Nanobody design against a Patescibacteria peptidase A2 domain protein

The target was a peptidase A2 domain-containing protein from the Patescibacteria group. Its site combined an exposed strand, a neighbouring helix and a stretch near the N-terminus. Every structure and binding outcome here was computed, and none was measured.

Target sequence: MKFPYLKQPNLLNPQQPWISRPIIPIRISHKNNSLNISALIDSGADFCLFHSEIGRRLDIEIEKGKTLKFFGIEGSPINAHLHLVKIQVIDIDHSVTIPIAFTESPGVVAILGQLGFFDNFRIKFEKDRNIIEVTPVKRK

Starting nanobody: EVQLVESGGGVVQPGGSLRLSCVASRILSRLSWRAWYRQTPGNQRDWLATITNNGATGYADSVKGRFTVSRDNAKNTVYLQMNSLRPEDTALYYCRDTLFLYWGQGTLVTVSS

Structure prediction before any mutation:
């Protein structure tokens, strides 16, 4: 399935124009709750990391998940809680349950990282063509 | 759960101005941004402008300098001020929540003599 890059303001450098980011639409589900969100594909992230507000909208008891602590690029501690969440990339008839870390860090919105997302999907980045190709993979 | 409603579309002469509004049915998350898109028949929706929670903006090259996006957080409303309108700006204009993927129904802008 092919998705366009999404254009966004450059928040880190106001002298730069808009930037194109590899953001795709996903459906996330937990028990009887579901939500459609946009999420950034980030091959440099070790795991999927979402803001806790997204988890609360799924009625997830964030604090009951396994605690994770790690450090961001600037060295600040990031606390997160791990939960299993079902995801479906929109327009791909394929769902997987993956671990997502939820954090209150203000710099985090929704990031799809190596553990979980890249384990289950092949990603082809063609930024010059404005194309992200997402293909589910079978493990076996 | 959240509805976005665009308004302010209409018929205007070339060189004219219109102001579009996008009202959300309730207060949106601080994580969400608002974007404007437009669509002509037979084409995909084209991104025009985005405004963040902190007021940072970005524009497509085709509208930069002519269109201005702004917001009123107290009213859950985002605006698109469109100046120096051209016939090629004729389209259905959509508002979108960039995180939770809500779309409005669209408002039609027609630029013709």
């Amino acid at each position: 399935m092919k998705f366009p890059y999404l254009k966004q303001p450059n928040l880190l450098n106001p002298q730069q124009p808009w930037i194109s980011r590899p953001i795709i639409p996903i459906r996330i589900s937990h028990k009887n709750n579901s939500l459609n969100i946009s999420a950034l594909i980030d091959s440099g992230a070790d795991f999927c990391l979402f803001h806790s507000e997204i988890g609360r909208r799924l009625d997830i008891e964030i604090e009951k998940g396994k605690t994770l602590k790690f450090f961001g690029i600037e060295g600040s501690p990031i606390n997160a809680h791990l939960h299993l969440v079902k995801i479906q990339v929109i327009d791909i008839d394929h769902s997987v349950t993956i671990p997502i870390a939820f954090t209150e860090s203000p710099g985090v919105v929704a990031i799809l990282g190596q553990l979980g997302f890249f384990d289950n999907f092949r990603i082809k980045f063609e930024k010059d063509r404005n194309i992200i190709e997402v293909t589910p993979v079978k493990r076996k | 759960e959240v509805q976005l409603v665009e308004s302010g579309g209409g018929v205007v002469q070339p060189g004219g101005s219109l102001r579009l509004s996008c009202v959300a049915s309730r207060i949106l998350s601080r994580l969400s941004w608002r974007a404007w898109y437009r669509q002509t028949p037979g084409n995909q929706r084209d991104w025009l402008a985005t405004i963040t929670n902190n007021g940072a903006t970005g524009y497509a090259d085709s509208v930069k300098g002519r269109f201005t996006v702004s917001r009123d957080n107290a009213k859950n409303t985002v605006y698109l001020q469109m100046n120096s309108l051209r016939p090629e700006d004729t389209a259905l204009y959509y508002c979108r929540d960039t995180l939770f993927l809500y779309w409005g129904q669209g408002t039609l802008v027609t630029v013709s003599s």

Numbering is sequential along each chain, with no antibody scheme applied. Initially, the binder's CDR3 lay along target strand Leu35–Ser38, with binder residues 98 and 99 hydrogen-bonding through their backbones to Ser38. CDR1 met target His51 and Glu53, while binder Trp33, Thr50 and framework Trp47 covered target Lys7–Pro9 and Trp18. Each variant was made from, and compared with, the best so far, called the working design.

With T52S+L99F, the binder was predicted to hold the target far less firmly, and no reliable complex emerged. Thr52 in CDR2 had only grazed target Pro9 and Leu11, whereas Leu99 in CDR3 had nestled against target Ile54 and Val109. A rigid ring may have crowded that spot, though neither mutation was tested alone.

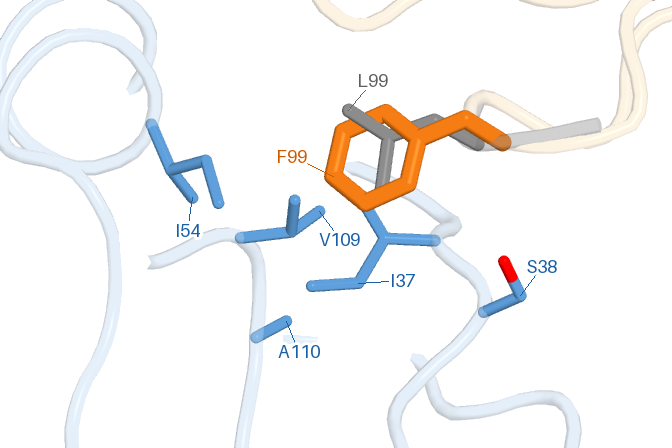
L99F beside target Ile37, Ser38, Ile54 and Val109, with the old side chain gray, the new one orange and target residues blue. Only one of the repeated predictions is pictured each time, with dashes for its possible hydrogen bonds; the text counts only contacts that most of the models share.

What T57W+L101F did to predicted binding was weaken it. Trp57 in CDR2 merely brushed target Pro17. Phe101 in CDR3 kept leucine's contacts with target Pro25, Asn36 and Ile37 and added a backbone bond to Asn36. Binder Arg96 gained a hydrogen bond to target Ser38, but Thr98 lost its own, and Phe100 left target Leu35 and Ile37, suggesting a shifted loop.

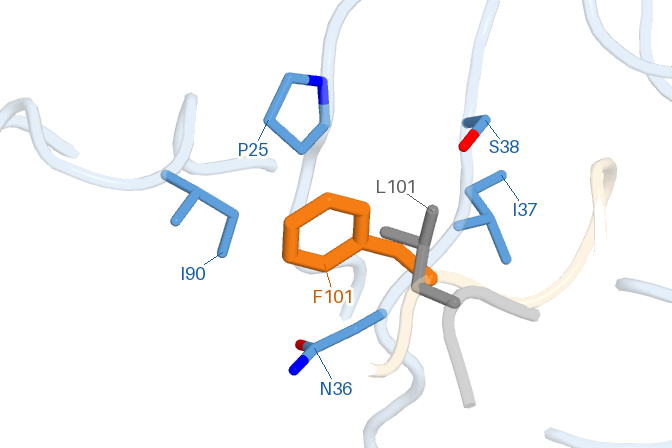
L101F with target Pro25, Asn36, Ile37 and Ser38.

On this prediction, T50N+L101R would make binding much weaker, with no dependable placement of the binder. Thr50 in CDR2 had rested on target Pro9, and Leu101 on Pro25 and Ile37. Both mutations put more polar groups against nonpolar surfaces, so either could have been responsible.

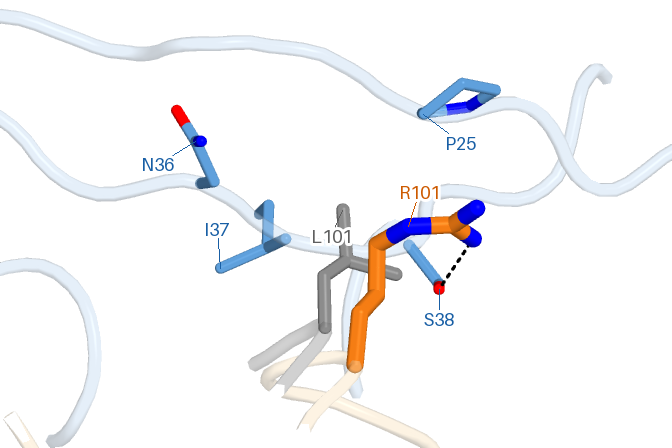
L101R with target Pro25, Asn36, Ile37 and Ser38.

With Y59V, the modelled binder held the target more firmly, and this became the working design. Both side chains at this CDR2 position made only glancing contact with target Trp18, but binder Asp61 now hydrogen-bonded to that tryptophan. Removing the bulky ring perhaps let the neighbouring segment settle closer.

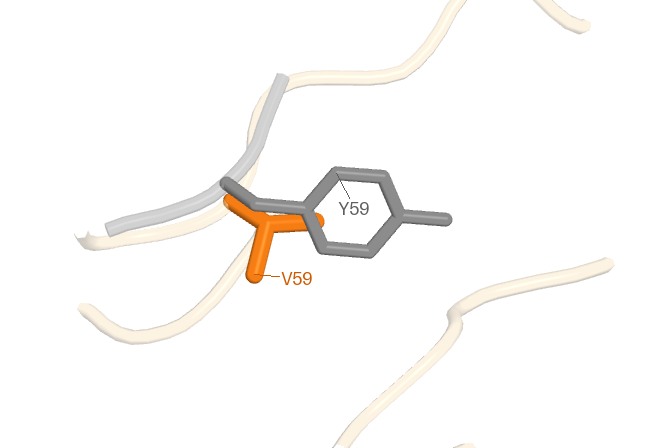
Y59V, with no target residue near enough to draw.

What G58L did to computed binding was weaken it sharply. Glycine in CDR2 had skimmed target Pro9 and Pro17; leucine pressed against both, and binder Trp33 reached target Leu11. However, binder Trp47 lost target Lys7, Thr52 lost Pro9, and the Asp61 bond to Trp18 disappeared. The added side chain seemingly acted as a wedge, gaining local contact at its neighbours' expense.

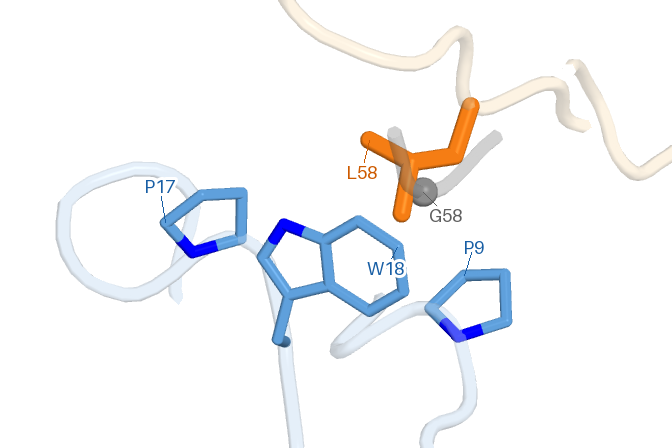
G58L with target Pro9, Pro17 and Trp18.

On this prediction, G58S+T98V would make binding far weaker, leaving no credible complex. Serine added bulk near the same target prolines, while valine removed a hydroxyl from the CDR3 residue whose backbone had bonded to target Ser38. The result fitted a need for glycine at 58 without isolating it.

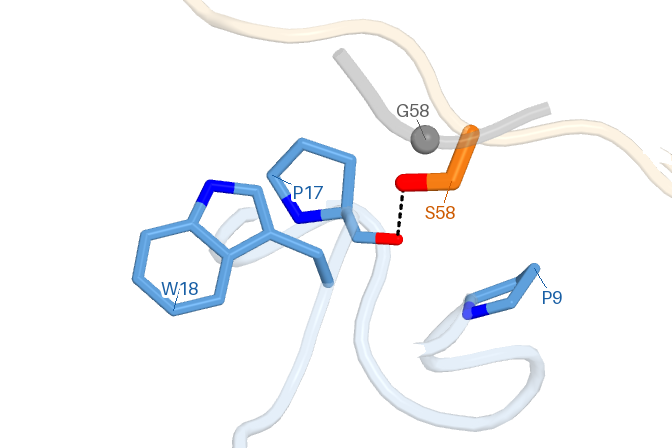
G58S with target Pro9, Pro17 and Trp18.

With S29V+L31F in CDR1, the binder was expected to grip much less firmly, and its position was unresolved. Ser29 had hydrogen-bonded to target Glu53, which valine's side chain cannot do. Leu31 had fitted against target His51, Glu53 and Val109, where phenylalanine may have been too large.

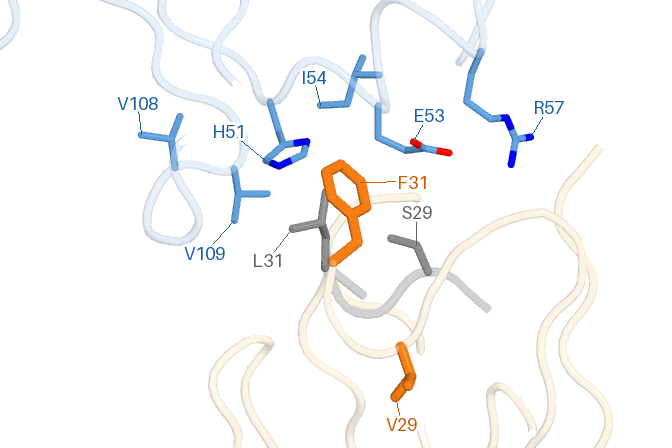
S29V+L31F with target His51, Glu53, Ile54 and Val109.

What V59I did to predicted binding was leave it about as it was, so valine stayed. Isoleucine brushed target Pro17 as well as Trp18, but its extra carbon apparently found little to bury at this edge of the interface.

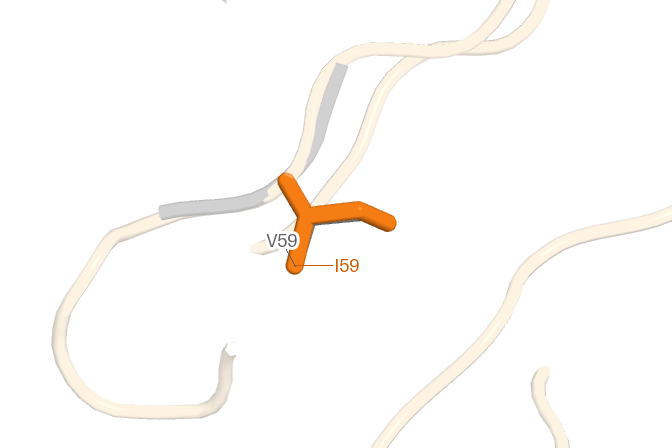
V59I, with no target residue within drawing range.

On this prediction, V59T+T98D would make binding stronger, and both were carried forward. Thr59 lightly touched target Pro17 and Trp18, Asp98 preserved the backbone bond to target Ser38, and binder Phe100 lost contact with target Ile54. These contacts did not explain the gain or show which mutation supplied it.

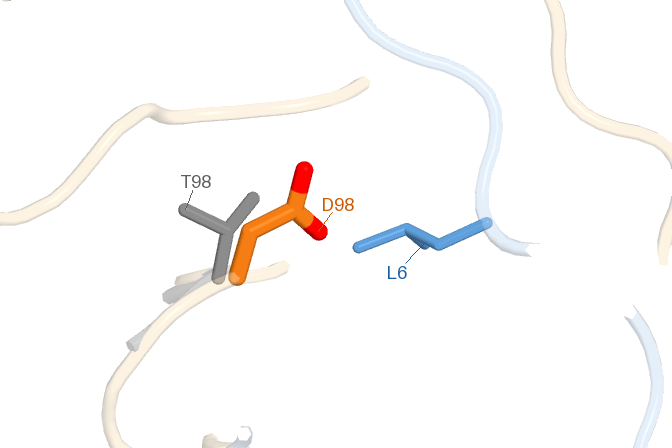
T98D beside target Leu6.

With F100Y+L101I, the binder held the target more firmly in the model, giving a new working design. Tyr100 kept phenylalanine's packing on target Leu35, Ile37 and Arg57, regained Ile54, and hydrogen-bonded to Glu53 and Arg57. Ile101 retained target Pro25, Asn36 and Ile37 but gave up Ser38. Tyrosine plausibly suited a place where nonpolar residues adjoin charged ones, although isoleucine may also have contributed.

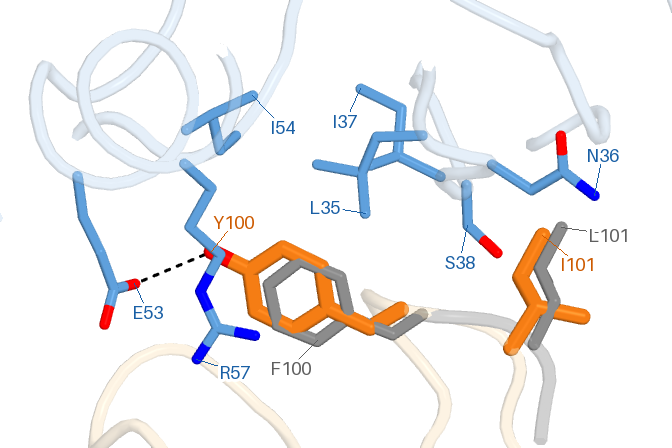
F100Y+L101I with target Leu35, Ile37, Glu53, Ile54 and Arg57.

What D98S did to modelled binding was weaken it greatly, with no trustworthy arrangement found. Aspartate's bond to target Ser38 had used its backbone, which serine shares, so that contact did not explain the loss. The side chain may have helped shape CDR3, but charge alone was an unlikely reason, since threonine had supported the complex earlier.

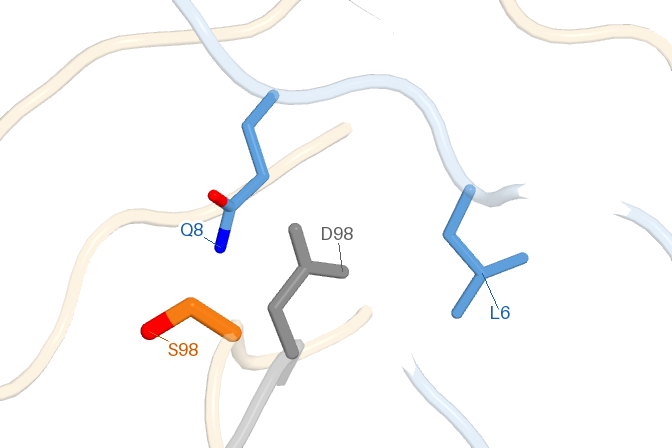
D98S near target Leu6 and Gln8.

On this prediction, Y100A would make binding much weaker; the binder could not be placed with confidence. Alanine removed both the ring lying between the target's strand and helix and the hydroxyl available to its Glu53 and Arg57. This single mutation suggested that position 100 was an anchor.

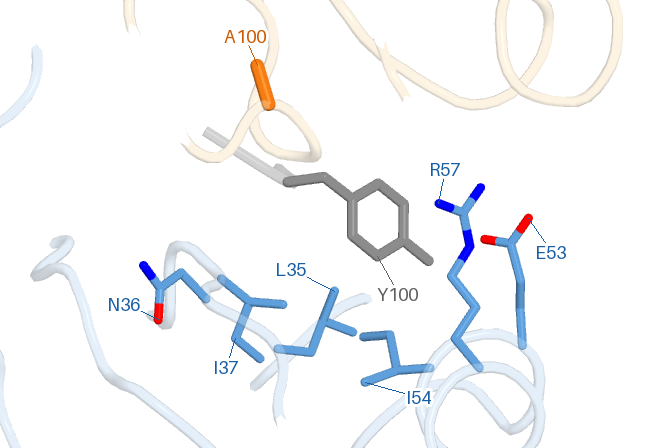
Y100A laid onto the earlier design's pose, with target Leu35, Ile37, Glu53, Ile54 and Arg57.

With Y100F+I101N, the binder's predicted hold was far looser. Phe100 still lay against target Leu35, Ile37 and Arg57 but lost Ile54 and tyrosine's hydrogen bonds. Asn101 traded packing on target Pro25, Asn36 and Ile37 for a hydrogen bond to Ser38, which apparently could not offset the combined losses.

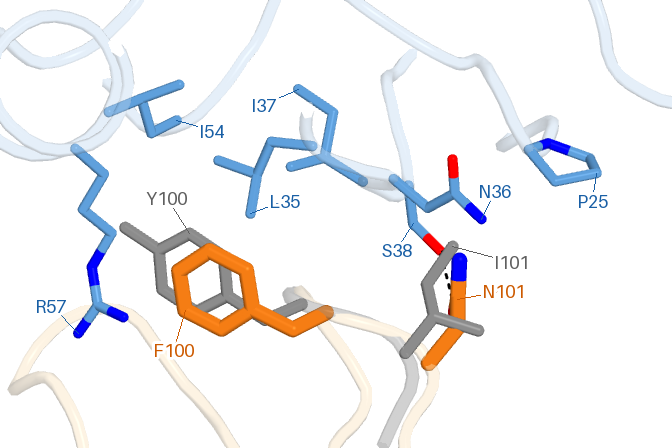
Y100F+I101N with target Pro25, Leu35, Ile37, Ser38 and Arg57.

What L31I+T52Q did to computed binding was weaken it. Ile31 added target Ile54 and Val109 to leucine's contacts with His51 and Glu53, and Gln52 stayed on target Pro9 as threonine had. Yet binder Trp33 came away from Pro9 and Leu11, so disturbing this neighbour may have outweighed the new packing.

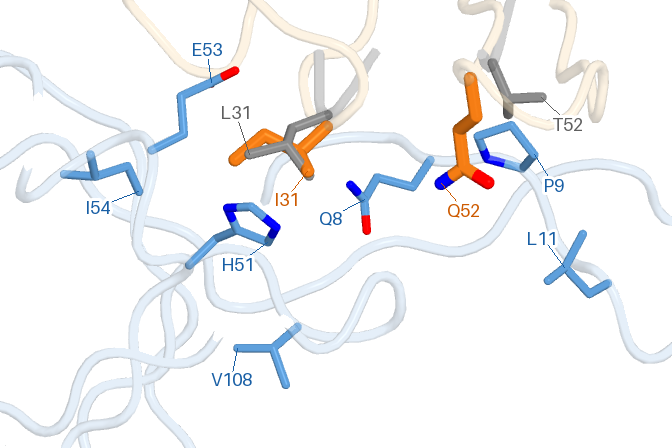
L31I+T52Q with target Pro9, Leu11, His51, Glu53 and Ile54.

On this prediction, R96Y+Y102F in CDR3 would make binding far weaker, with no convincing docked structure. Arg96 had only skirted target Leu6 and Ser38, and Tyr102 target Arg57. Such light contacts left the drop unexplained, though either residue might have supported the loop's shape.

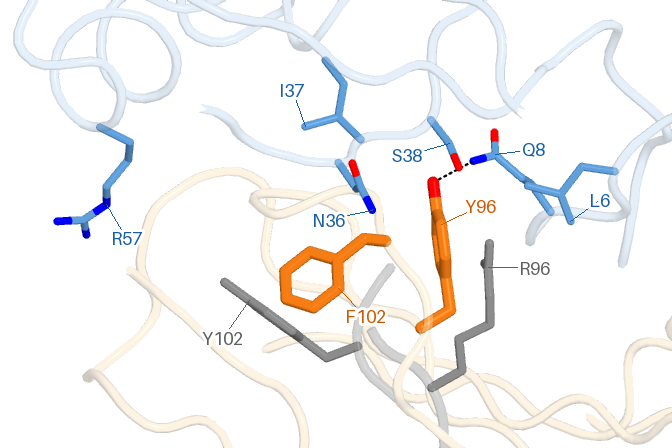
R96Y+Y102F with target Leu6, Ser38 and Arg57.

With I101F, the binder was predicted to hold the target much less firmly. Phenylalanine kept target Pro25 but lost isoleucine's contacts with Asn36 and Ile37, and binder Tyr100 slipped off target Ile54. As in the earlier variant containing Phe101, the aromatic neighbour lost packing, suggesting that a ring here displaced it.

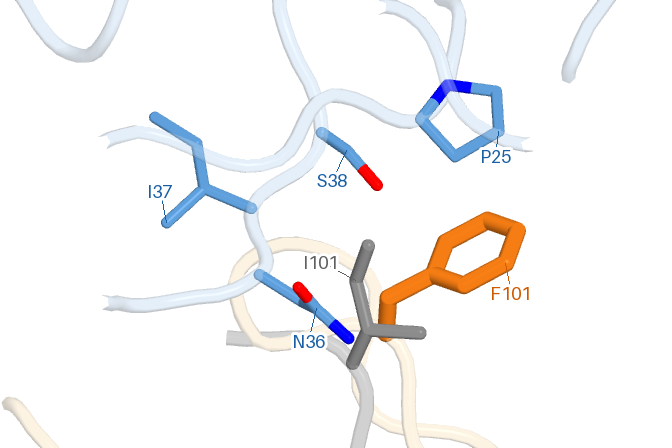
I101F with target Pro25, Asn36, Ile37 and Ser38.

The best design overall carried Y59T+T98D+F100Y+L101I. It was predicted to bind far more strongly than the start, with a confidently modelled interface.

Final nanobody: EVQLVESGGGVVQPGGSLRLSCVASRILSRLSWRAWYRQTPGNQRDWLATITNNGATGTADSVKGRFTVSRDNAKNTVYLQMNSLRPEDTALYYCRDDLYIYWGQGTLVTVSS

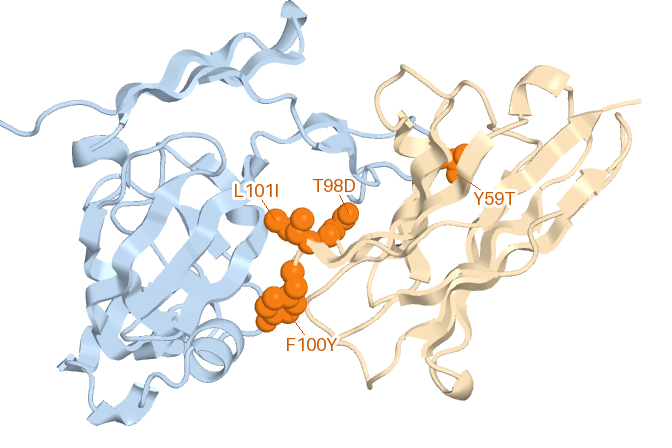
The final complex, with the target pale blue, the binder pale orange and side chains that differ from the start as orange spheres.

The predictions favored a CDR3 backbone bonded to target Ser38, with aspartate at binder 98 and leucine at 99 beside target Val109. They favored an aromatic anchor at 100, with tyrosine able to cover target Leu35, Ile37 and Ile54 while bonding to Glu53 and Arg57, and an aliphatic residue at 101 against target Pro25 and Ile37. Elsewhere, the best models kept binder Ser29 and Leu31 at target Glu53, Trp33, Thr50 and Thr52 around target Pro9, and Trp47 on target Lys7 and Trp18, with glycine at 58 and a compact, beta-branched residue at 59.

Single mutations argued against leucine at binder 58, serine at 98, alanine at 100 and phenylalanine at 101. Paired mutations cautioned, less certainly, against polar residues at 101, rings at 31 or 99, and changing Arg96 or Tyr102. Added contacts were generally disfavored when neighbouring residues lost theirs.